# Design review: a nanobody against a DUF2442 domain-containing protein

The target is a DUF2442 domain-containing protein from Chloroflexota, and the binder is a nanobody. All structures and outcomes here are computed, not measured: they are a prediction model's reasonable guesses. Whether any design really binds is unknown.

Target sequence: MNWYPIPYPASAYTFPSEALIHKVRFDDQYIHLDLTDGRILSIPLSWIPTLHNAAPAERQQFTISRDRKALIWDPDVCSINDELFIDDYLCNRAR

Starting nanobody sequence: QVQLQESGGGLVQPGGSLRLSCAASGTISSFYAMGWYRQAPGKERELVASIYSRGGTTYAESVEGRFTISRDNVKNTLYLQMNSLKPEDTAMYYCRDKDTSSWGQGTQVTVSS

The two are predicted to dock like this:
Amino acid sequence: MNWYPIPYPASAYTFPSEALIHKVRFDDQYIHLDLTDGRILSIPLSWIPTLHNAAPAERQQFTISRDRKALIWDPDVCSINDELFIDDYLCNRAR
Amino acid sequence: QVQLQESGGGLVQPGGSLRLSCAASGTISSFYAMGWYRQAPGKERELVASIYSRGGTTYAESVEGRFTISRDNVKNTLYLQMNSLKPEDTAMYYCRDKDTSSWGQGTQVTVSS
Repeated sequence: MNWYPIPYPASAYTFPSEALIHKVRFDDQYIHLDLTDGRILSIPLSWIPTLHNAAPAERQQFTISRDRKALIWDPDVCSINDELFIDDYLCNRAR
Repeated sequence: QVQLQESGGGLVQPGGSLRLSCAASGTISSFYAMGWYRQAPGKERELVASIYSRGGTTYAESVEGRFTISRDNVKNTLYLQMNSLKPEDTAMYYCRDKDTSSWGQGTQVTVSS
């Protein structure tokens, strides 16, 4: 028999409620977004050519949007001209 | 080169609303990052709102919740919807193309009873 019962009721699980940016951290390979619901969203820098090709100090020059759903790099402040929306990375995009 | 022309300014009572427009002509690539700025008499020009190429927006704390920046890429027009206006919002308002550093000529907004 290849079937096993799940040992916990559905009520024992926590599911996401609302994902807003709380903190932003970088390492050599990733941008890490601490979200308000306790998740960490890690995105490879190689996926984001504007960040990948930028100096580490310039990556730090973002603003968090008012709704806390995006990072914004203003071309008046730094050499990066881009935005990162967390919803683009939390959901599969229909094609 | 980009030519920017603001319109929609005027005299309005406190609590009123205005919608500013900024028409762009010339090089189209100039709509990737845009902003509204204002300058009151005797003060430095300050950023009020920005809109970026992917649609993200930022606002000065003093206008948060009252002003909305938007853009119509078909008409090449930038907008600033200004609600719940206060006397402190009295200023010359300018649009700017951040990619080319081009400025419009400005439109006057005056909020008084």

Numbering simply counts along each chain shown, so nanobody positions do not follow an antibody numbering scheme.

The starting design sits on an acidic patch of the target, where strand residues Ile72, Asp82, Glu83 and Phe85 meet loop residues Arg66, Asp74, Pro75, Asp76 and Asn81. CDR2 does much of the work. Binder Tyr52 packs on target Ile72, Asp74 and Glu83 and hydrogen-bonds to Asp74. Ser53, Arg54 and Gly56 make backbone hydrogen bonds to target Glu83, and Arg54 also forms a salt bridge with Asp82. In CDR3, Arg96 and Lys98 pair with target acids, while Asp99 hydrogen-bonds to target Asn81. CDR1 adds Ala33 against Pro75, and framework Glu64 pairs with target Arg66. This design is the first template.

## 1. Tyr52Phe

The mutation removes the hydroxyl from Tyr52 in CDR2. The design scores level with the template, which stays in place. In the template, Tyr52 packs on target Ile72, Asp74 and Glu83 and hydrogen-bonds to Asp74. Phenylalanine cannot make that side-chain hydrogen bond, but its modelled placement is too uncertain to say which contacts replace the old ones.

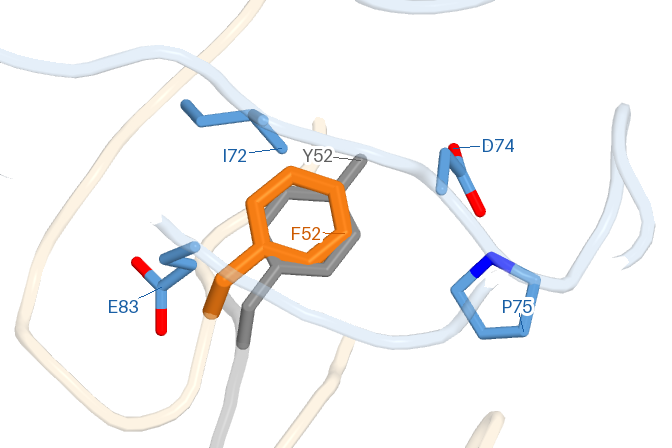
Tyr52Phe, with the old side chain in gray, the new one in orange and target Ile72, Asp74, Pro75 and Glu83 in blue. Only one of the repeated predictions is pictured each time, with dashes for its possible hydrogen bonds; some don't hold up in repeat predictions, and the text doesn't count them.

## 2. Ser53Arg

The mutation puts a long, positively charged side chain at CDR2 position 53. It is predicted to stabilize the complex, and the design becomes the template. Ser53 offers a backbone hydrogen bond to target Glu83, and Arg53 keeps it. No new side-chain contact is recorded, so the gain is not directly explained; a positive charge near target Asp82 and Glu83 may simply be favorable.

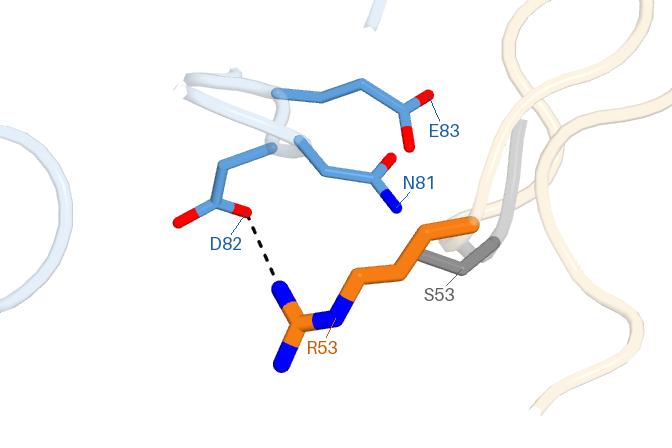
Ser53Arg beside target Asn81, Asp82 and Glu83.

## 3. Tyr52Phe and Gly56Ala

Two CDR2 mutations are made together on the Arg53 template. The design scores above it and takes its place. Phe52 loses Tyr52's hydrogen bond to target Asp74 but still packs on Ile72, Asp74, Pro75 and Glu83. Ala56 keeps the backbone hydrogen bond to Glu83 and newly packs on Ile72, Glu83 and Phe85. Binder Lys98 also gains packing on Pro75. The added methyl group at position 56 may help by covering nonpolar surface, though the pair was tested together and the credit cannot be divided.

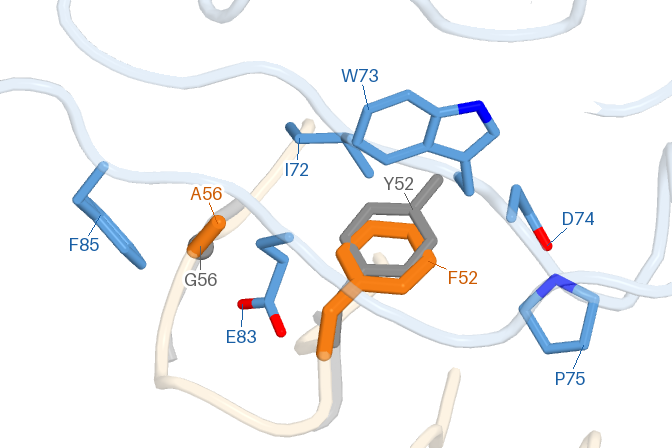
Tyr52Phe and Gly56Ala near target Ile72, Trp73, Asp74, Pro75, Glu83 and Phe85.

## 4. Tyr32Arg and Gly55Tyr

One mutation falls in CDR1 and the other in CDR2. Together they are predicted to leave stability nearly unchanged, and the template is kept. Tyr32 only grazes target Asn81, and Arg32 finds no lasting partner. Tyr55 retains glycine's backbone hydrogen bond to Glu83 and adds packing on Phe85. That extra aromatic contact brings no visible net benefit, at least in this pairing.

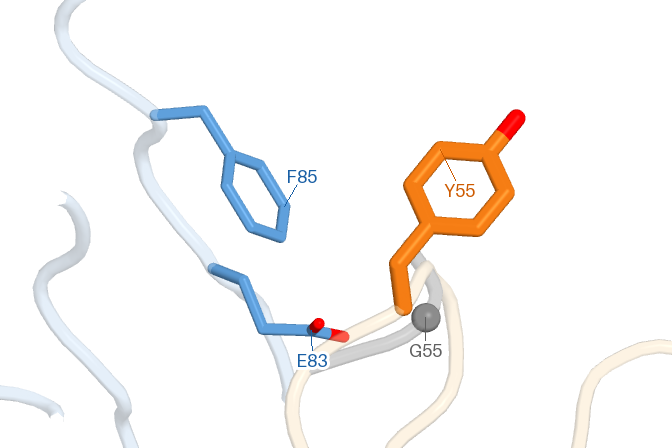
Gly55Tyr next to target Glu83 and Phe85.

## 5. Gly55Met

Here CDR2 position 55 receives a flexible, nonpolar side chain. The mutation is predicted to destabilize the complex, so the template stands. Gly55's backbone hydrogen bond to target Glu83 disappears, and Met55 makes only slight contact with that residue. Nearby, binder Arg54 trades its salt bridge with target Asp82 for one with Asp88, which brings it close to the like-charged target Arg93. Lys98 gains packing on Asp74. Loss of the backbone hydrogen bond is a likely contributor.

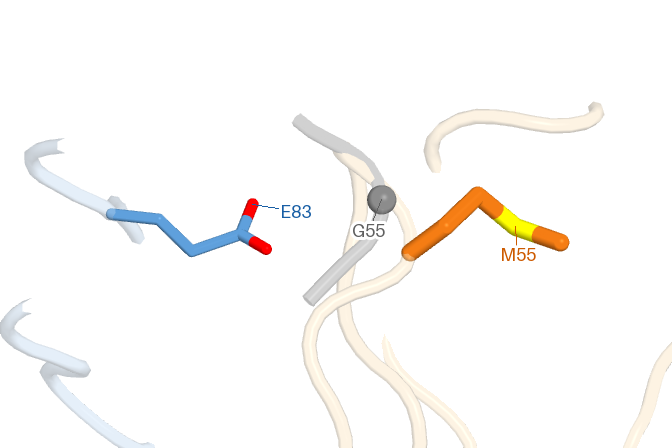
Gly55Met beside target Glu83.

## 6. Ala33Arg

In CDR1, a small nonpolar residue gives way to a large charged one. The design scores far below the template, which does not change. Ala33 packs on target Pro75. Arg33 instead hydrogen-bonds to the backbone of Trp73 and Asp82 and to Asn81, and packs on Asn81 and Asp82. Yet the whole pose shifts: Phe52 loses Pro75, Gly55 loses its backbone hydrogen bond to Glu83, and Arg54 moves from Asp82 to Asp88, near target Arg93. Arginine is probably too bulky for alanine's place, and its new contacts do not make up for the disruption.

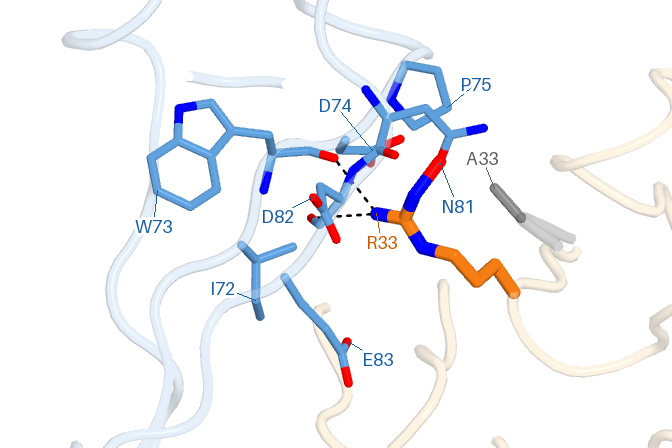
Ala33Arg among target Ile72, Trp73, Asp74, Pro75, Asn81, Asp82 and Glu83.

## 7. Tyr32Lys and Thr58Val

This design combines a CDR1 mutation with one at the end of CDR2. It is predicted to stabilize the complex and becomes the template. The direct contacts say little about why: Tyr32 grazes target Asn81 while Lys32 has no steady contact, and both Thr58 and Val58 lie only at the edge of Ile72. Binder Lys98 gains packing on Asp74. Valine may suit the neighborhood of Ile72 better because it is less polar, but neither mutation is isolated.

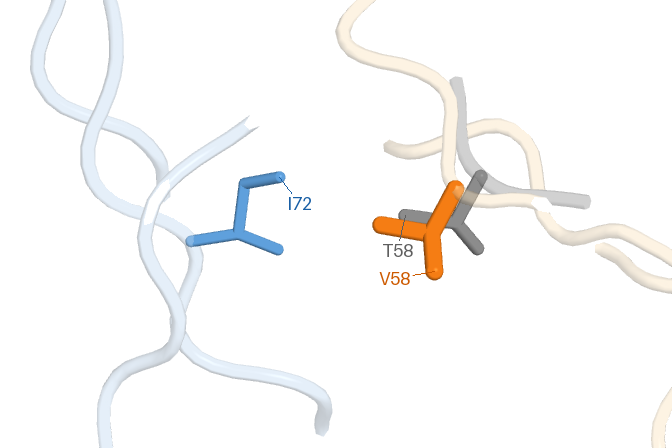
Thr58Val near target Ile72.

## 8. Asp99Glu

The mutation lengthens an acidic CDR3 side chain without changing its charge. The design scores about the same as the template, which remains. Asp99 hydrogen-bonds to target Asn81, and so does Glu99. Binder Lys98 loses its packing on Pro75, with no clear cost. Keeping the acidic group probably matters more here than its exact reach.

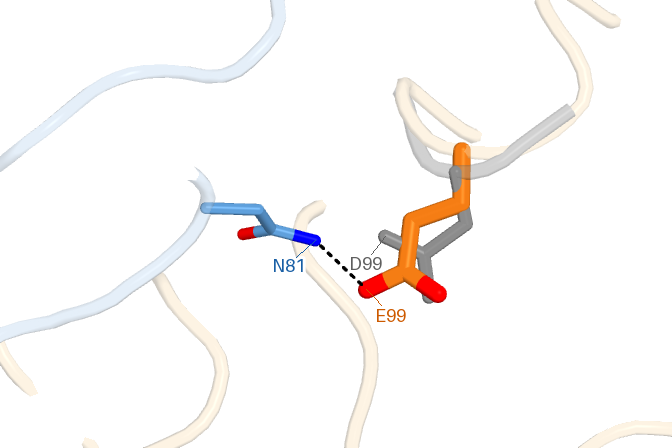
Asp99Glu beside target Asn81.

## 9. Phe52Leu

This mutation swaps the aromatic ring at the center of CDR2 for a smaller, nonaromatic side chain. It is predicted to destabilize the complex strongly, and the template is retained. Phe52 packs on target Ile72, Asp74, Pro75 and Glu83; Leu52 keeps all of these except Pro75. Lys98 also loses packing on Asp74, while Val58 gains some on Ile72. The likely reason is that leucine cannot replace the broad, flat surface of the ring.

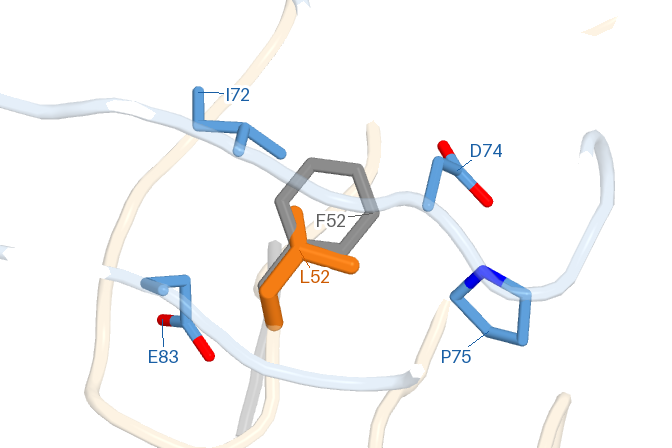
Phe52Leu against target Ile72, Asp74, Pro75 and Glu83.

## 10. Arg96Leu

A positive charge in CDR3 is replaced by a nonpolar side chain. The design scores below the template, so nothing is carried forward. Arg96 packs on target Asp76 and forms a salt bridge with it, whereas Leu96 scarcely meets that residue. Lys98 loses packing on Asp74 as well. Leucine cannot pair with an acid, which plausibly accounts for much of the loss.

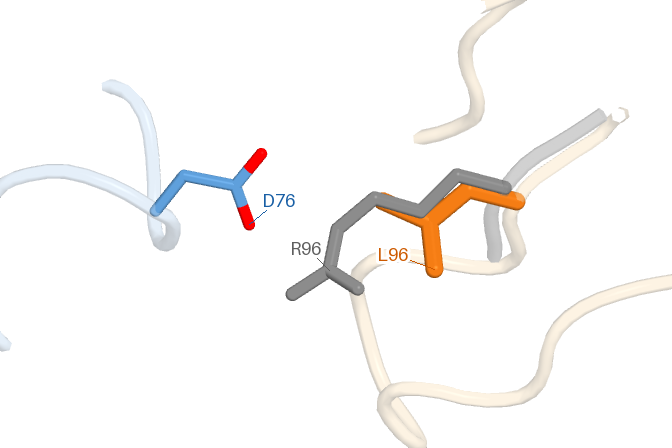
Arg96Leu beside target Asp76.

## 11. Arg54Lys and Ala56Arg

Two CDR2 positions change at once, one conservatively and one from small to large and charged. The design scores far below the template, which stays. In the template's current pose, Arg54 pairs with target Asp88; Lys54 pairs with Asp82 instead, keeps the backbone hydrogen bond to Glu83 and the packing on Glu83 and Phe85, and adds a side-chain hydrogen bond to the backbone of Glu83. Arg56 keeps Ala56's contacts, extends to Ala70 and forms a salt bridge with Asp67. Gly55, however, loses its backbone hydrogen bond to Glu83. The larger set of contacts does not explain so poor a result, and the two mutations cannot be separated.

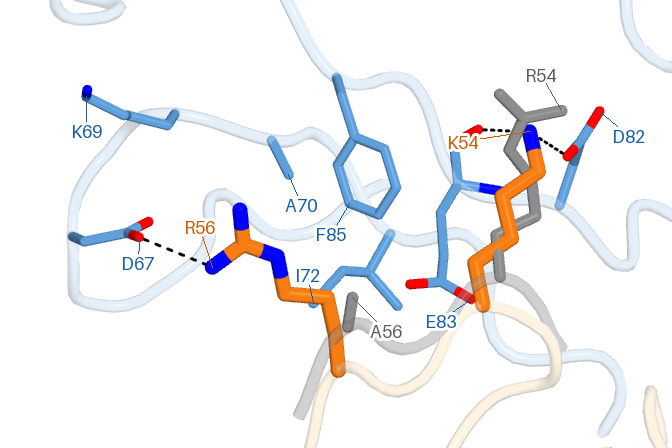
Arg54Lys and Ala56Arg near target Asp67, Lys69, Ala70, Ile72, Asp82, Glu83 and Phe85.

## 12. Arg53Pro

The mutation replaces a long charged residue in CDR2 with a rigid one. It is predicted to destabilize the complex strongly, and the template is unchanged. Arg53 packs on target Asn81 and makes a backbone hydrogen bond to Glu83; Pro53 retains only a slight touch on Glu83. Phe52 and Lys98 both lose packing on Pro75. New packing by Val58 on Thr63 and by Tyr59 on Arg66 does not compensate. Proline's constrained backbone is a probable cause.

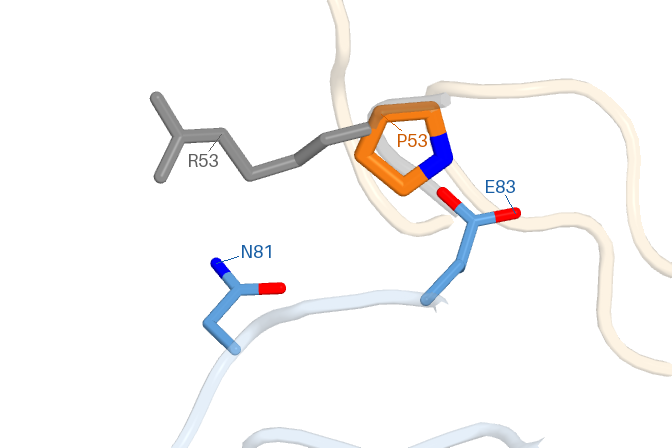
Arg53Pro beside target Asn81 and Glu83.

## 13. Ala33Tyr and Phe52His

This design enlarges a CDR1 residue and makes the central CDR2 ring more polar. It scores below the template, which is kept. Tyr33 holds Pro75 and adds Ile72, but His52 gives up Ile72, Asp74 and Pro75, packing on Glu83 and Phe85 and hydrogen-bonding to Glu83. The pose shifts. Lys32 gains a salt bridge with Glu83, and Thr57 a backbone hydrogen bond to Arg66, while Arg53 and Arg54 lose their backbone hydrogen bonds to Glu83. Histidine's polarity may fit poorly beside Ile72 and Pro75, though the pair leaves each mutation's share unknown.

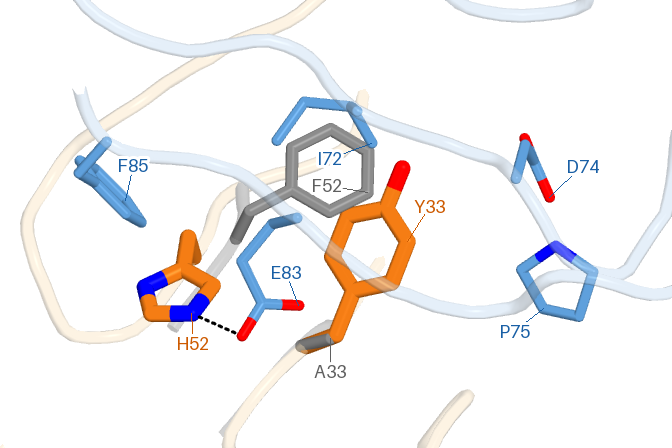
Ala33Tyr and Phe52His, with the old binder laid onto the new pose, near target Ile72, Asp74, Pro75, Glu83 and Phe85.

## 14. Phe52Ile

The CDR2 ring is exchanged for a branched, nonaromatic side chain. A large predicted destabilization follows, and the template holds. Phe52 packs on target Ile72, Asp74, Pro75 and Glu83. The model does not place Ile52 reliably, so its contacts cannot be compared. The absence of an aromatic ring is a reasonable suspect.

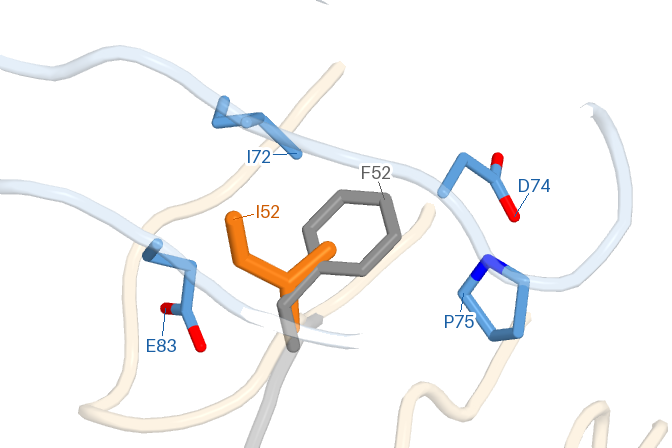
Phe52Ile, laid onto the earlier design's pose, near target Ile72, Asp74, Pro75 and Glu83.

## 15. Arg54Tyr

A charged CDR2 side chain becomes an aromatic one. The design scores below the template and is not carried forward. Tyr54 preserves the backbone hydrogen bond to target Glu83 and the packing on Glu83 and Phe85, and it adds Arg95. What it lacks is Arg54's salt bridge with Asp88; Arg53 also loses packing on Asn81. The missing positive charge probably matters on this acidic surface.

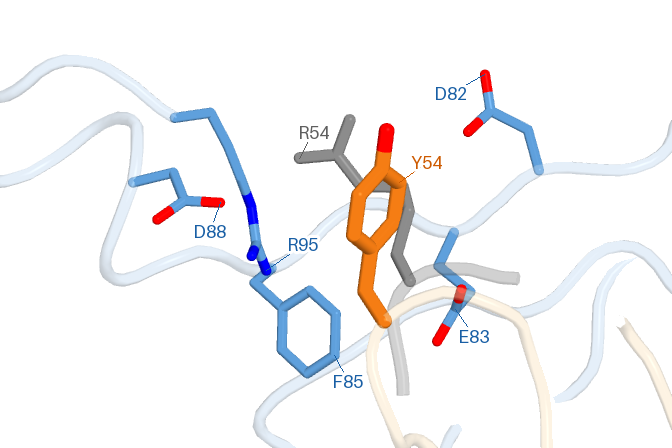
Arg54Tyr near target Asp82, Glu83, Phe85, Asp88 and Arg95.

## 16. Gly55Arg

The mutation adds a long positive side chain at CDR2 position 55. Predicted stability is essentially unchanged, and the template stays. Arg55 keeps the backbone hydrogen bond to target Glu83, packs on Phe85 and forms a salt bridge with Asp88. It also lies close to target Arg93, whose like charge may offset the benefit of the new pairing.

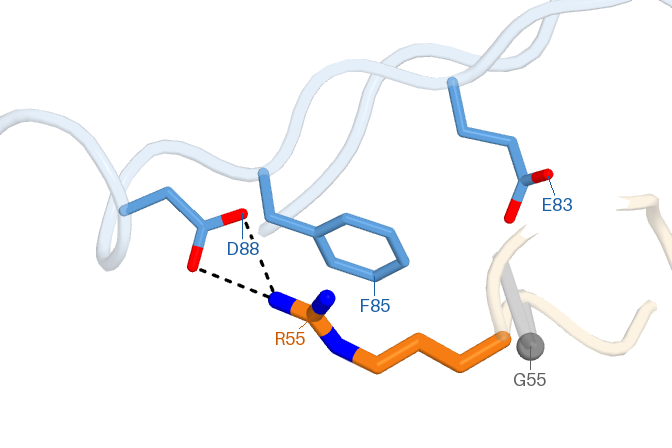
Gly55Arg beside target Glu83, Phe85 and Asp88.

## 17. Gly55Val

The same position now takes a compact, branched nonpolar side chain. The mutation is predicted to destabilize the complex, leaving the template as it is. Val55 keeps the backbone hydrogen bond to target Glu83, and the Arg54 side chain even gains a hydrogen bond to the backbone of Glu83. The contacts therefore do not explain the loss.

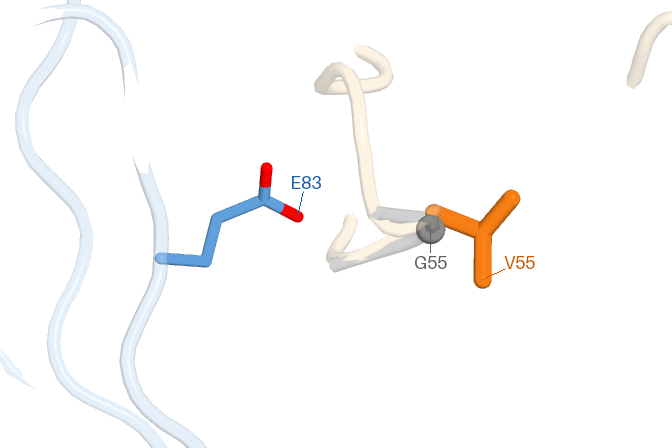
Gly55Val next to target Glu83.

## 18. Ser50Asn

A small polar residue at the start of CDR2 becomes a larger polar one. The design scores above the template and replaces it. Both Ser50 and Asn50 only graze target Asp74. Elsewhere, Tyr37 loses its hydrogen bond to Asp76, and Lys98 loses packing on Asp74 and Asp76. Nothing in these contacts accounts for the gain.

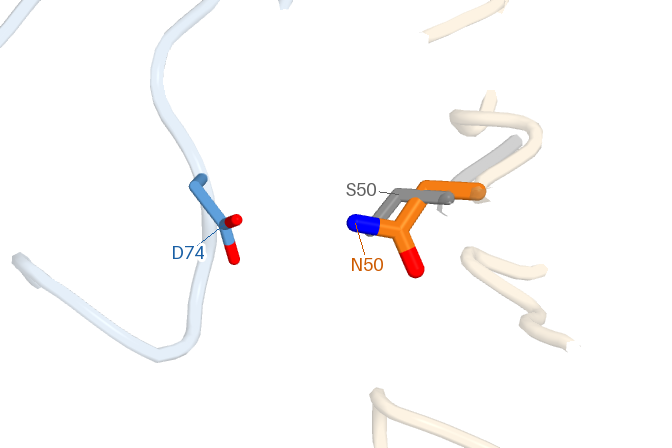
Ser50Asn near target Asp74.

## The final design

The last template is the best design overall and is predicted to bind far better than the starting one. It carries Tyr32Lys, Ser50Asn, Tyr52Phe, Ser53Arg, Gly56Ala and Thr58Val.

Final nanobody sequence: QVQLQESGGGLVQPGGSLRLSCAASGTISSFKAMGWYRQAPGKERELVANIFRRGATVYAESVEGRFTISRDNVKNTLYLQMNSLKPEDTAMYYCRDKDTSSWGQGTQVTVSS

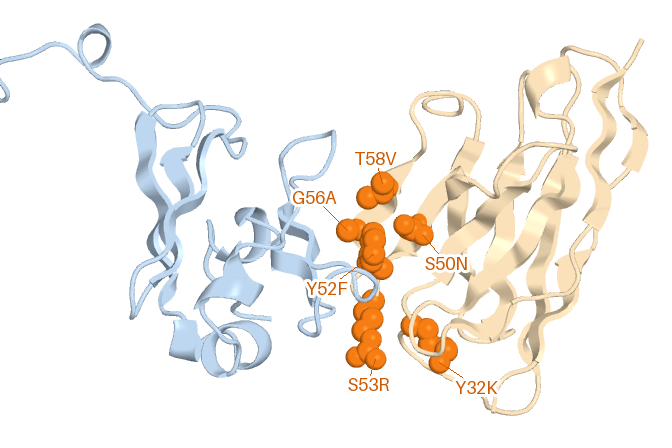
The whole final complex, with the target in pale blue, the binder in pale orange and the side chains that differ from the start as orange spheres.

## What this target wants from a binder

The predictions favor a CDR2 that lies closely against target Glu83 and its neighbors. Position 52 wants an aromatic, largely nonpolar ring over Ile72 and Pro75: phenylalanine does as well as tyrosine, leucine and isoleucine fare much worse, and histidine does poorly in a paired test. Position 53 favors arginine over serine and does not tolerate proline. Position 54 favors arginine over tyrosine, consistent with its pairing to target Asp82 or Asp88; lysine remains unresolved because it was tested only alongside Ala56Arg.

Position 55 is best left as glycine. Arginine is neutral there, as is tyrosine in a pair, while methionine and valine are predicted to cost stability. At position 56, alanine looks suitable and arginine risky, but both were tested only in pairs.

Around CDR2, position 33 favors a small residue such as alanine: arginine is strongly unfavorable, and tyrosine does poorly in a pair. Position 96 favors a positive charge for target Asp76, and position 99 accepts either acidic side chain for Asn81. Lys98 and Glu64 also pair with oppositely charged target residues, though neither was varied. The gains involving positions 32, 50 and 58 are worth keeping, but their causes remain unclear.

The broader lesson is to avoid judging a mutation by its number of new contacts. Several designs gain contacts and still score lower, often when the pose shifts or a backbone hydrogen bond to Glu83 is lost.